Designing an antibody Fv against a CENP-V/GFA domain protein

This site on a CENP-V/GFA domain-containing protein from Pleosporales posed a problem of mixed chemistry. Aromatic rings and valines lay among charged side chains and exposed loop backbone, so an antibody had to cover greasy surface without stranding the polar groups beside it. The structures here were modeled, and every effect on binding should be read as a prediction drawn from them, not a measurement.

Target: MSSSSTTTTTTPSAAPAPAPTTSETYTGSCHCSRFKYSVTQSPPLTDPSCEVVECNCSICARNGYLLIYVKDSDVVFEAGSEDEFKKYTFAPKHAIAHYFCPTCGTSCFAKSTDPGFYGDVKAVNVRTLAGFDLKAVRVKAVDGRSV

Starting Fv: VH: QVQLQESGPGLVAPSQSLSITCTVSGFSVSVYGINWVRQPPGKGLEWLGMIFLGNFTYYNSALKSRLSISKDNSKSQVFLKMNSLHTDDTARYYCARLAYFAPEYWGQGTTVTVSS VL: DIVLTQSPASLSASVGETVTITCRASGNIMDRVAWYQQKQGKSPQLLVYYADILADGVPSRFSGSGSGTQYSLKINSLQPDDFGSYYCQHISSPSTFGGGTKLEIK

Predicted starting complex, target first:
Amino acid sequence: MSSSSTTTTTTPSAAPAPAPTTSETYTGSCHCSRFKYSVTQSPPLTDPSCEVVECNCSICARNGYLLIYVKDSDVVFEAGSEDEFKKYTFAPKHAIAHYFCPTCGTSCFAKSTDPGFYGDVKAVNVRTLAGFDLKAVRVKAVDGRSV
Amino acid sequence: QVQLQESGPGLVAPSQSLSITCTVSGFSVSVYGINWVRQPPGKGLEWLGMIFLGNFTYYNSALKSRLSISKDNSKSQVFLKMNSLHTDDTARYYCARLAYFAPEYWGQGTTVTVSS
Amino acid sequence: DIVLTQSPASLSASVGETVTITCRASGNIMDRVAWYQQKQGKSPQLLVYYADILADGVPSRFSGSGSGTQYSLKINSLQPDDFGSYYCQHISSPSTFGGGTKLEIK
Repeated sequence: MSSSSTTTTTTPSAAPAPAPTTSETYTGSCHCSRFKYSVTQSPPLTDPSCEVVECNCSICARNGYLLIYVKDSDVVFEAGSEDEFKKYTFAPKHAIAHYFCPTCGTSCFAKSTDPGFYGDVKAVNVRTLAGFDLKAVRVKAVDGRSV
Repeated sequence: QVQLQESGPGLVAPSQSLSITCTVSGFSVSVYGINWVRQPPGKGLEWLGMIFLGNFTYYNSALKSRLSISKDNSKSQVFLKMNSLHTDDTARYYCARLAYFAPEYWGQGTTVTVSS
Repeated sequence: DIVLTQSPASLSASVGETVTITCRASGNIMDRVAWYQQKQGKSPQLLVYYADILADGVPSRFSGSGSGTQYSLKINSLQPDDFGSYYCQHISSPSTFGGGTKLEIK
């Protein structure tokens, strides 16, 4: 697996070149495969520095979410599209949408319904991804109930 | 219990760089964004930038060429760097936790004076 | 970038009065407005978020309202502890603050 890539992550006026990063692309799907996608994640899911979040808020607990946060451009659909998911909106002013397959019910991702509030970011359910050992993933439990 | 505490250099010469550390406890910076805000003496609040989930960073447009925000999740720390300081950068610097829709917990701030 | 114009810049009022502070945005900000109170020498404290939702522990005599480009913070029945500075903020990436309103005892 290559780890030699150099990327730019910030634009400070005198900053040195950014450190090299690695990424990996994972395939994912809902259970019935109506939706298939690939997700590019940096660092890779099994890297010790990768933060996979287990939130205990009521929607995350009910769906069993294990989440990573990626840009829309890092998720490429190979079957179906984002618009074909069933959505459930929640949170104040219905600001967050939970996306699930209308055929099999698989909970795939969540995102903001508000373009000005991180609207280009997906919280992707890692349980829908393949090509890695889930037991090797470092899960960070967080208390979403106190928000 | 949620806490944020800023630590910085106090006094810095013009043209040098400023580094401030925000140390947090009672929550994870993996789930919450951290905002940086400053307040010059006797003046209003000015948003500087934020580091959000997935390490995405956002900056005040007028200042972005001089700013860098980063974090170290294992140390529960977020860092603000500002280059090419001017005396106008004299201010109290705050970090604040973003929850859902607003910064709700603020550190007590650290004063930075930019002077010869 | 959105510019927020707060008015008035300063305001004198007596205990027991009701005051309203306004925040006008240079474009539609879709209710992404927070309001803060800042007392002399202290950190800001969140009062209202998403235009009209009261933060935990904030007395109900505070309320927010508005839509589109115009938003307001109303403080009913002023108490001695309410005097200080008030700021609105557009919660976005990037974000901006209004210029502030200083509320002084008459």

Numbering is sequential along each chain. Antibody residues carry VH or VL, and the parent is the best design at that point.

1. VH F56→Y changed a CDR-H2 ring that lay against target Y69, V70, K71 and V121. Predicted affinity was essentially unchanged, and the parent stayed. In a shifted pose, the tyrosine hydrogen-bonded to the backbone of target Y69 and K71 but stopped packing against Y69. The new bonds may only have repaid the cost of desolvating the hydroxyl.

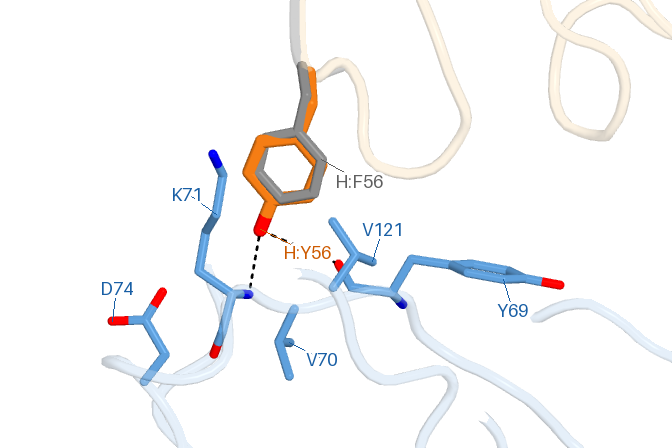
VH F56→Y near target Y69, V70, K71 and V121, with the old side chain gray, the new one orange and the target blue. Here and below, any dashes link polar atoms that lie close in one sampled model; some don't hold up in repeat predictions, and the text doesn't count them.

2. VH L53→I altered a CDR-H2 residue resting on target Y69. The mutation was predicted to be helpful and was carried forward. Isoleucine kept that contact while the pose shifted: VH V31 reached target K140, VH Y58 hydrogen-bonded to target D120, and VL S93 paired backbones with target G116. Packing of VH N73 on target E51 and VL I53 on target P92 was lost. The β-branched side chain probably helped by reseating the Fv.

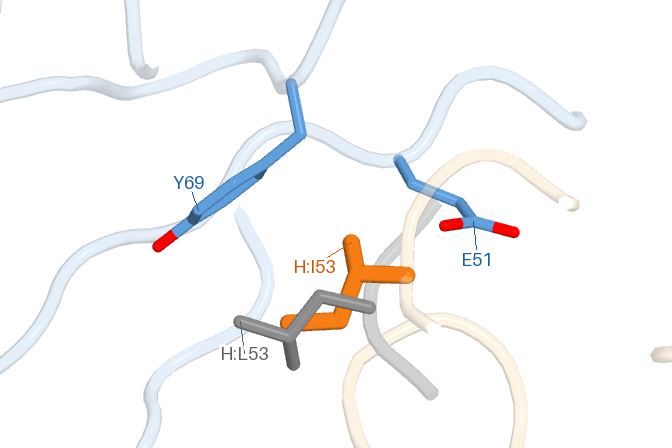
VH L53→I beside target E51 and Y69.

3. VH F52→R replaced a CDR-H2 ring that touched target Y118. Predicted affinity decreased, so phenylalanine stayed. Arginine still met Y118, but the Fv moved, losing CDR-H1 contacts with target E51 and K140 and the packing of VL S93 against target Y118. A charge was probably a poor match for this aromatic surface.

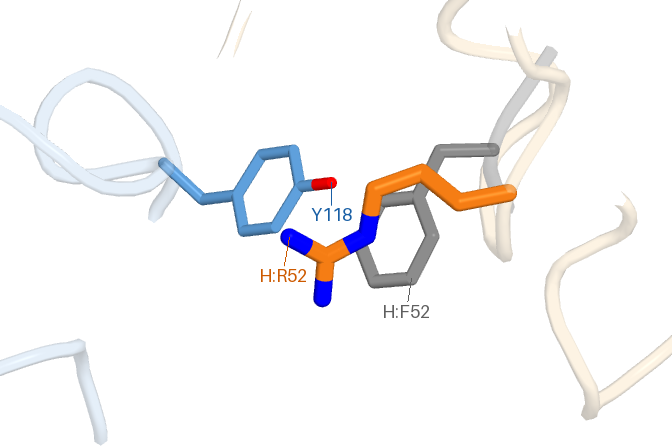
VH F52→R beside target Y118.

4. VH F101→I / VL M30→R / VL R32→Y came together. VH F101 had contacted target F117, VL M30 had grazed target D114, and VL R32 had touched both, forming a salt bridge with D114. The set was predicted to be tolerated, without displacing the parent. Isoleucine met F117, arginine D114, and tyrosine both, while the salt bridge disappeared and VH Y100 left target V147. Gains and losses may have cancelled.

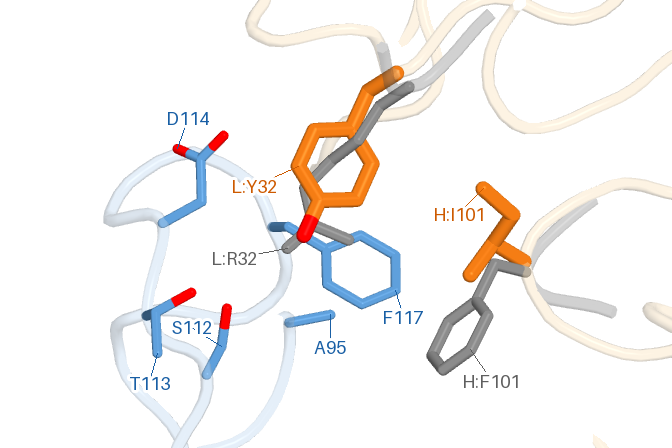
VL R32→Y / VH F101→I near target A95, D114 and F117.

5. VL S93→T modified a CDR-L3 serine that hydrogen-bonded to the backbone of target G116 and Y118 and leaned on Y118. The predicted effect was positive, making this the parent. Threonine preserved those interactions; VH F56 gained contact with target D120, and VL S92 lost its bond to target G116. The added methyl plausibly steadied the hydroxyl in a bonding orientation.

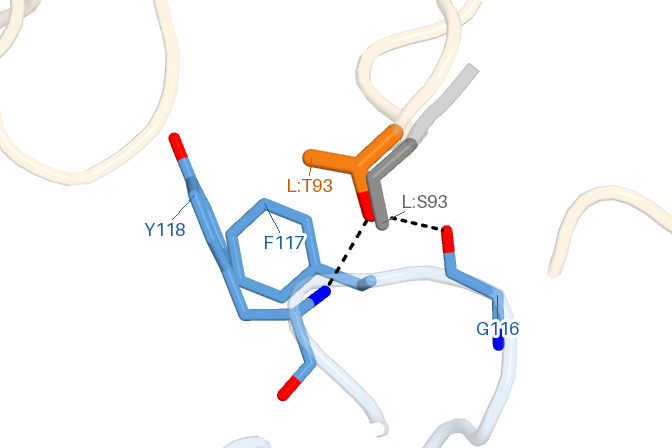
VL S93→T beside target G116, F117 and Y118.

6. VH V31→R / VH Y32→A / VH F52→Y changed a valine touching target V53, K140 and V142, a tyrosine on target V142, and the ring on target Y118. The combination was predicted to be severely damaging and was dropped. Arginine retained only V142, alanine made no lasting contact, and the new tyrosine stayed on Y118. Packing against target E51 and D120 also fell away. Stripping hydrophobic contacts from CDR-H1 was a likely cause, though no mutation was isolated.

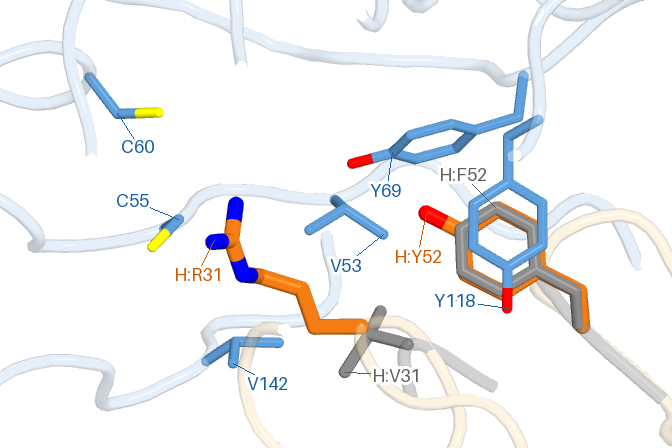
VH V31→R / VH F52→Y near target V53, Y118 and V142, with the parent laid onto the new pose.

7. VL M30→K put a positive charge where methionine had rested against target D114. It was predicted to be harmless but no improvement, and methionine remained. Lysine kept the contact and added a salt bridge, perhaps worth little because VL R32 already paired with that aspartate.

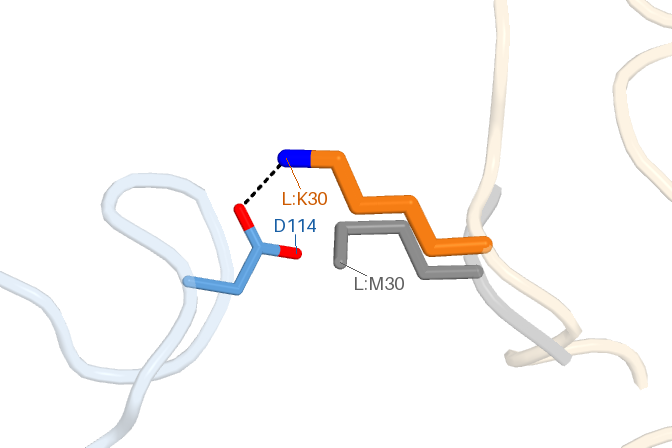
VL M30→K beside target D114.

8. VH G54→L added a side chain to a CDR-H2 glycine whose backbone hydrogen-bonded to target E51. By the model, this design was far less likely to bind, and it was discarded. Leucine reached target Y69, but the bond vanished, as did contacts of VH Y32 with target V142 and VH F56 with target D120. The loop may have needed a backbone conformation that glycine adopts more easily.

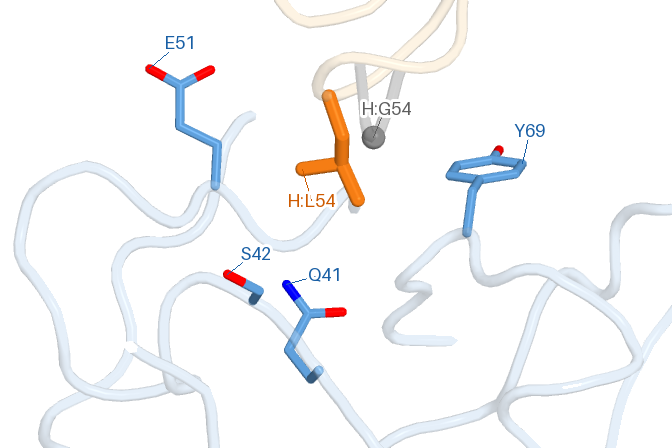
VH G54→L near target E51 and Y69.

9. VH F52→M / VH F56→Y / VH Y58→F reworked the CDR-H2 aromatics. VH F52 had touched target Y118, VH F56 had spanned target Y69 to K71, D120 and V121, and VH Y58 had met target Y118 and hydrogen-bonded to D120. The predicted effect was neutral, so the parent stood. All three replacements touched Y118, methionine also reached target F117, and tyrosine bonded to the target K71 backbone. These gains possibly offset the lost D120 contacts.

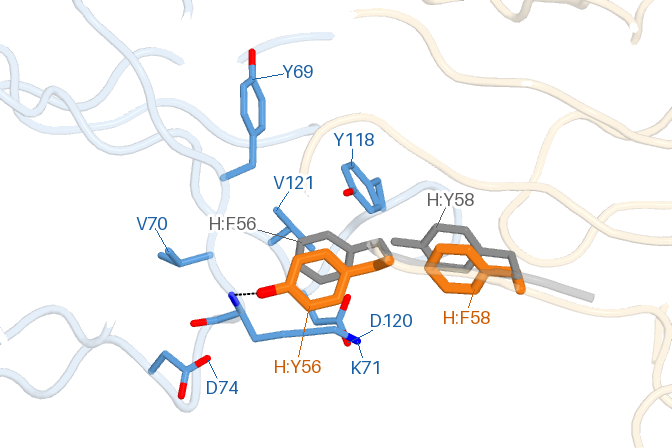
VH F56→Y / VH Y58→F near target K71, Y118, D120 and V121.

10. VL T93→I removed the hydroxyl that bonded to the backbone of target G116 and Y118. This was predicted to be harmful, and threonine was kept. Isoleucine retained the backbone pairing with G116 and the packing against Y118, but the side-chain bonds were gone, and the shifted pose took VH F56 and VH Y58 off target D120. β-Branching without the hydroxyl apparently did not suffice.

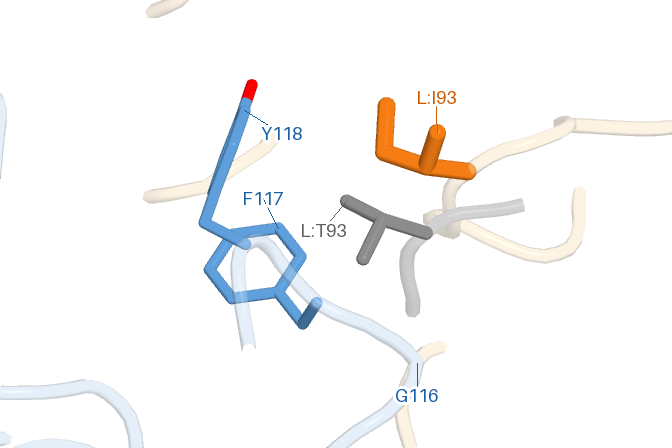
VL T93→I beside target G116, F117 and Y118.

11. VH F52→W / VH A99→R / VL Y50→E changed the ring on target Y118, a CDR-H3 alanine with no stable partner, and a CDR-L2 tyrosine touching target K93 and A95. Predicted affinity increased, and all three entered the parent. Tryptophan spanned target Y69, Y118 and V121 and hydrogen-bonded to Y118. Arginine lay along target V142, S146 and V147, and glutamate sat against target P92 and K93. The indole's wider coverage was an attractive explanation, but the credit could not be divided.

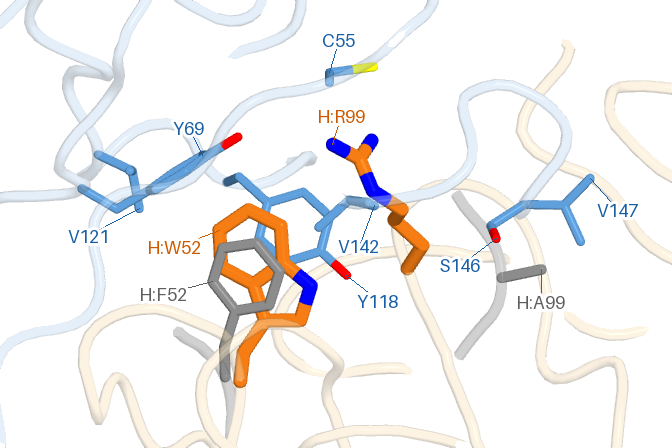
VH F52→W / VH A99→R near target Y69, Y118, V121, V142, S146 and V147.

12. VH R99→K / VH A102→V / VL T93→S altered the arginine along target V142, S146 and V147, an alanine brushing V147, and the threonine bonded to target G116 and Y118. The predicted effect was negative, leaving the parent in place. In a shifted pose, lysine bonded to S146 but lost V142, valine found no steady partner, and serine lacked the side-chain bond to G116. That fitted the earlier preference for threonine, although the other mutations may have contributed.

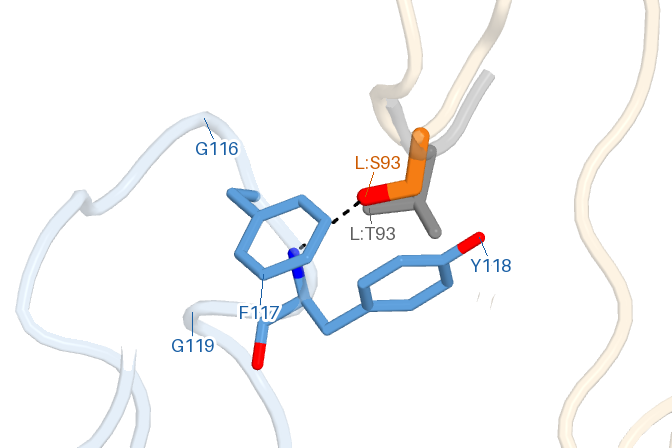
VL T93→S beside target G116 through G119.

13. VH R99→L changed only the arginine lying along target V142, S146 and V147. The mutation was predicted to be tolerated, and the parent kept arginine. Leucine made no persistent contact, while the pose shifted and VH I53 reached target E51. The arginine's contacts therefore seemed dispensable, or at least replaceable.

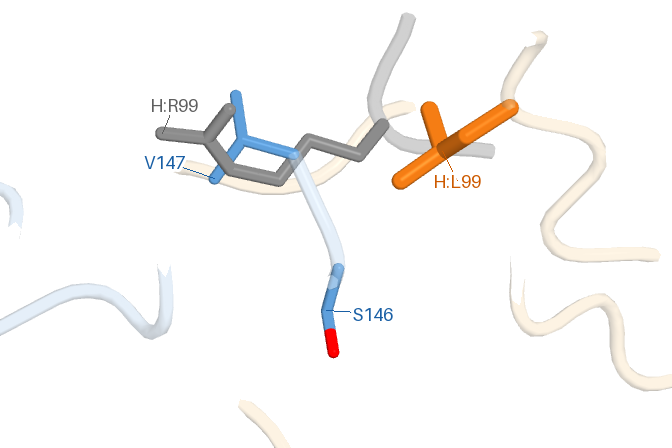
VH R99→L near target S146 and V147, with the parent laid onto the new pose.

14. VH I53→L / VL I91→M / VL T93→Y replaced the isoleucines on target Y69 and F117, respectively, and the threonine bonded to target G116 and Y118. Predicted affinity decreased sharply, and none was retained. The pose moved; leucine still met Y69, methionine only skimmed F117 and Y118, and tyrosine kept just the backbone pairing with G116. The ring was probably too long to place its hydroxyl as threonine had, though this design also undid the helpful VH mutation of design 2.

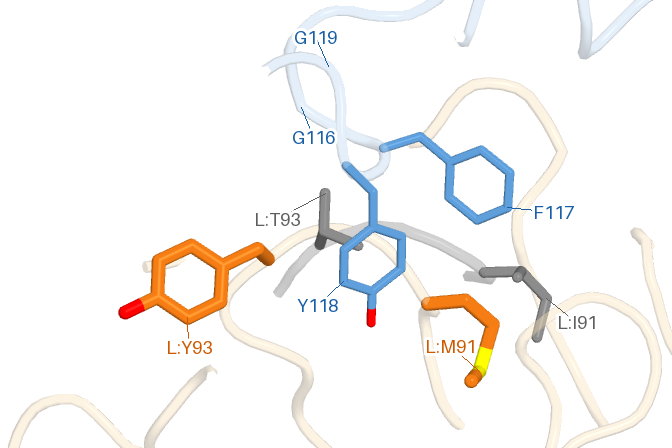
VL T93→Y / VL I91→M near target G116, F117 and Y118.

15. VH R99→K / VH Y100→N / VL D31→E changed the arginine along target V142, S146 and V147, a tyrosine bonded to target Y69 and backbone-paired with V147, and an aspartate salt-bridged to target K93. By the model, binding was about as likely as before, and the parent stayed. In a shifted pose, lysine grazed target R145 and S146, asparagine paired backbones with R145, and glutamate preserved the salt bridge. CDR-H3 seemed able to hold the target's C-terminal tail in more than one way.

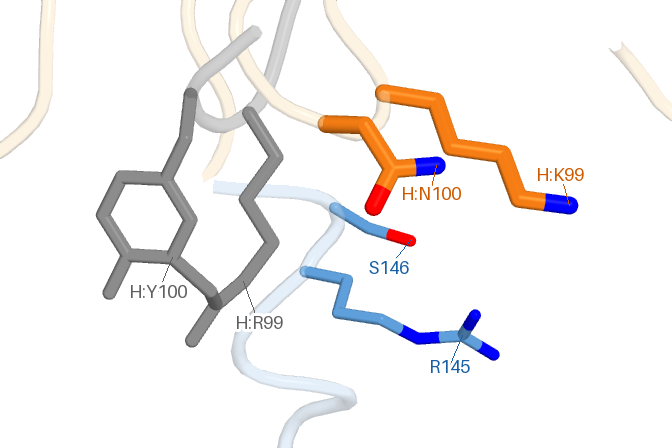
VH R99→K / VH Y100→N near target R145 and S146, with the parent laid onto the new pose.

The best overall was design 11, carrying VH F52→W / VH L53→I / VH A99→R / VL Y50→E / VL S93→T. By the model it was far more likely to bind than the starting Fv, and its interface was predicted with confidence.

Final Fv: VH: QVQLQESGPGLVAPSQSLSITCTVSGFSVSVYGINWVRQPPGKGLEWLGMIWIGNFTYYNSALKSRLSISKDNSKSQVFLKMNSLHTDDTARYYCARLRYFAPEYWGQGTTVTVSS VL: DIVLTQSPASLSASVGETVTITCRASGNIMDRVAWYQQKQGKSPQLLVYEADILADGVPSRFSGSGSGTQYSLKINSLQPDDFGSYYCQHISTPSTFGGGTKLEIK

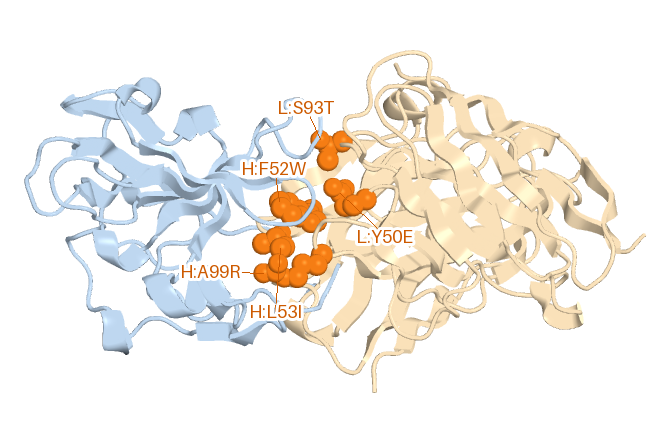
The final complex, with the target pale blue, the Fv pale orange and side chains that differ from the start as orange spheres.

The predictions favored a largely hydrophobic CDR-H2 over target Y69, Y118 and V121: a large uncharged residue at VH 52 (tryptophan in the best design), isoleucine at VH 53, glycine at VH 54, and aromatic rings at VH 56 and 58. Against the target's G116 to Y118 loop, they favored threonine at VL 93, with its hydroxyl on the backbone and VL I91 alongside on target F117. VH V31 and VH Y32 covered the patch around target V142 and looked worth preserving.

There was more latitude at VH 99 to 101 and VL 30 to 32, although the best design kept acidic residues around target K93 and an arginine at target D114. An extra salt bridge or hydroxyl did not by itself raise predicted affinity. The model disfavored arginine at VH 52, leucine at VH 54, and losing the small hydroxyl side chain at VL 93.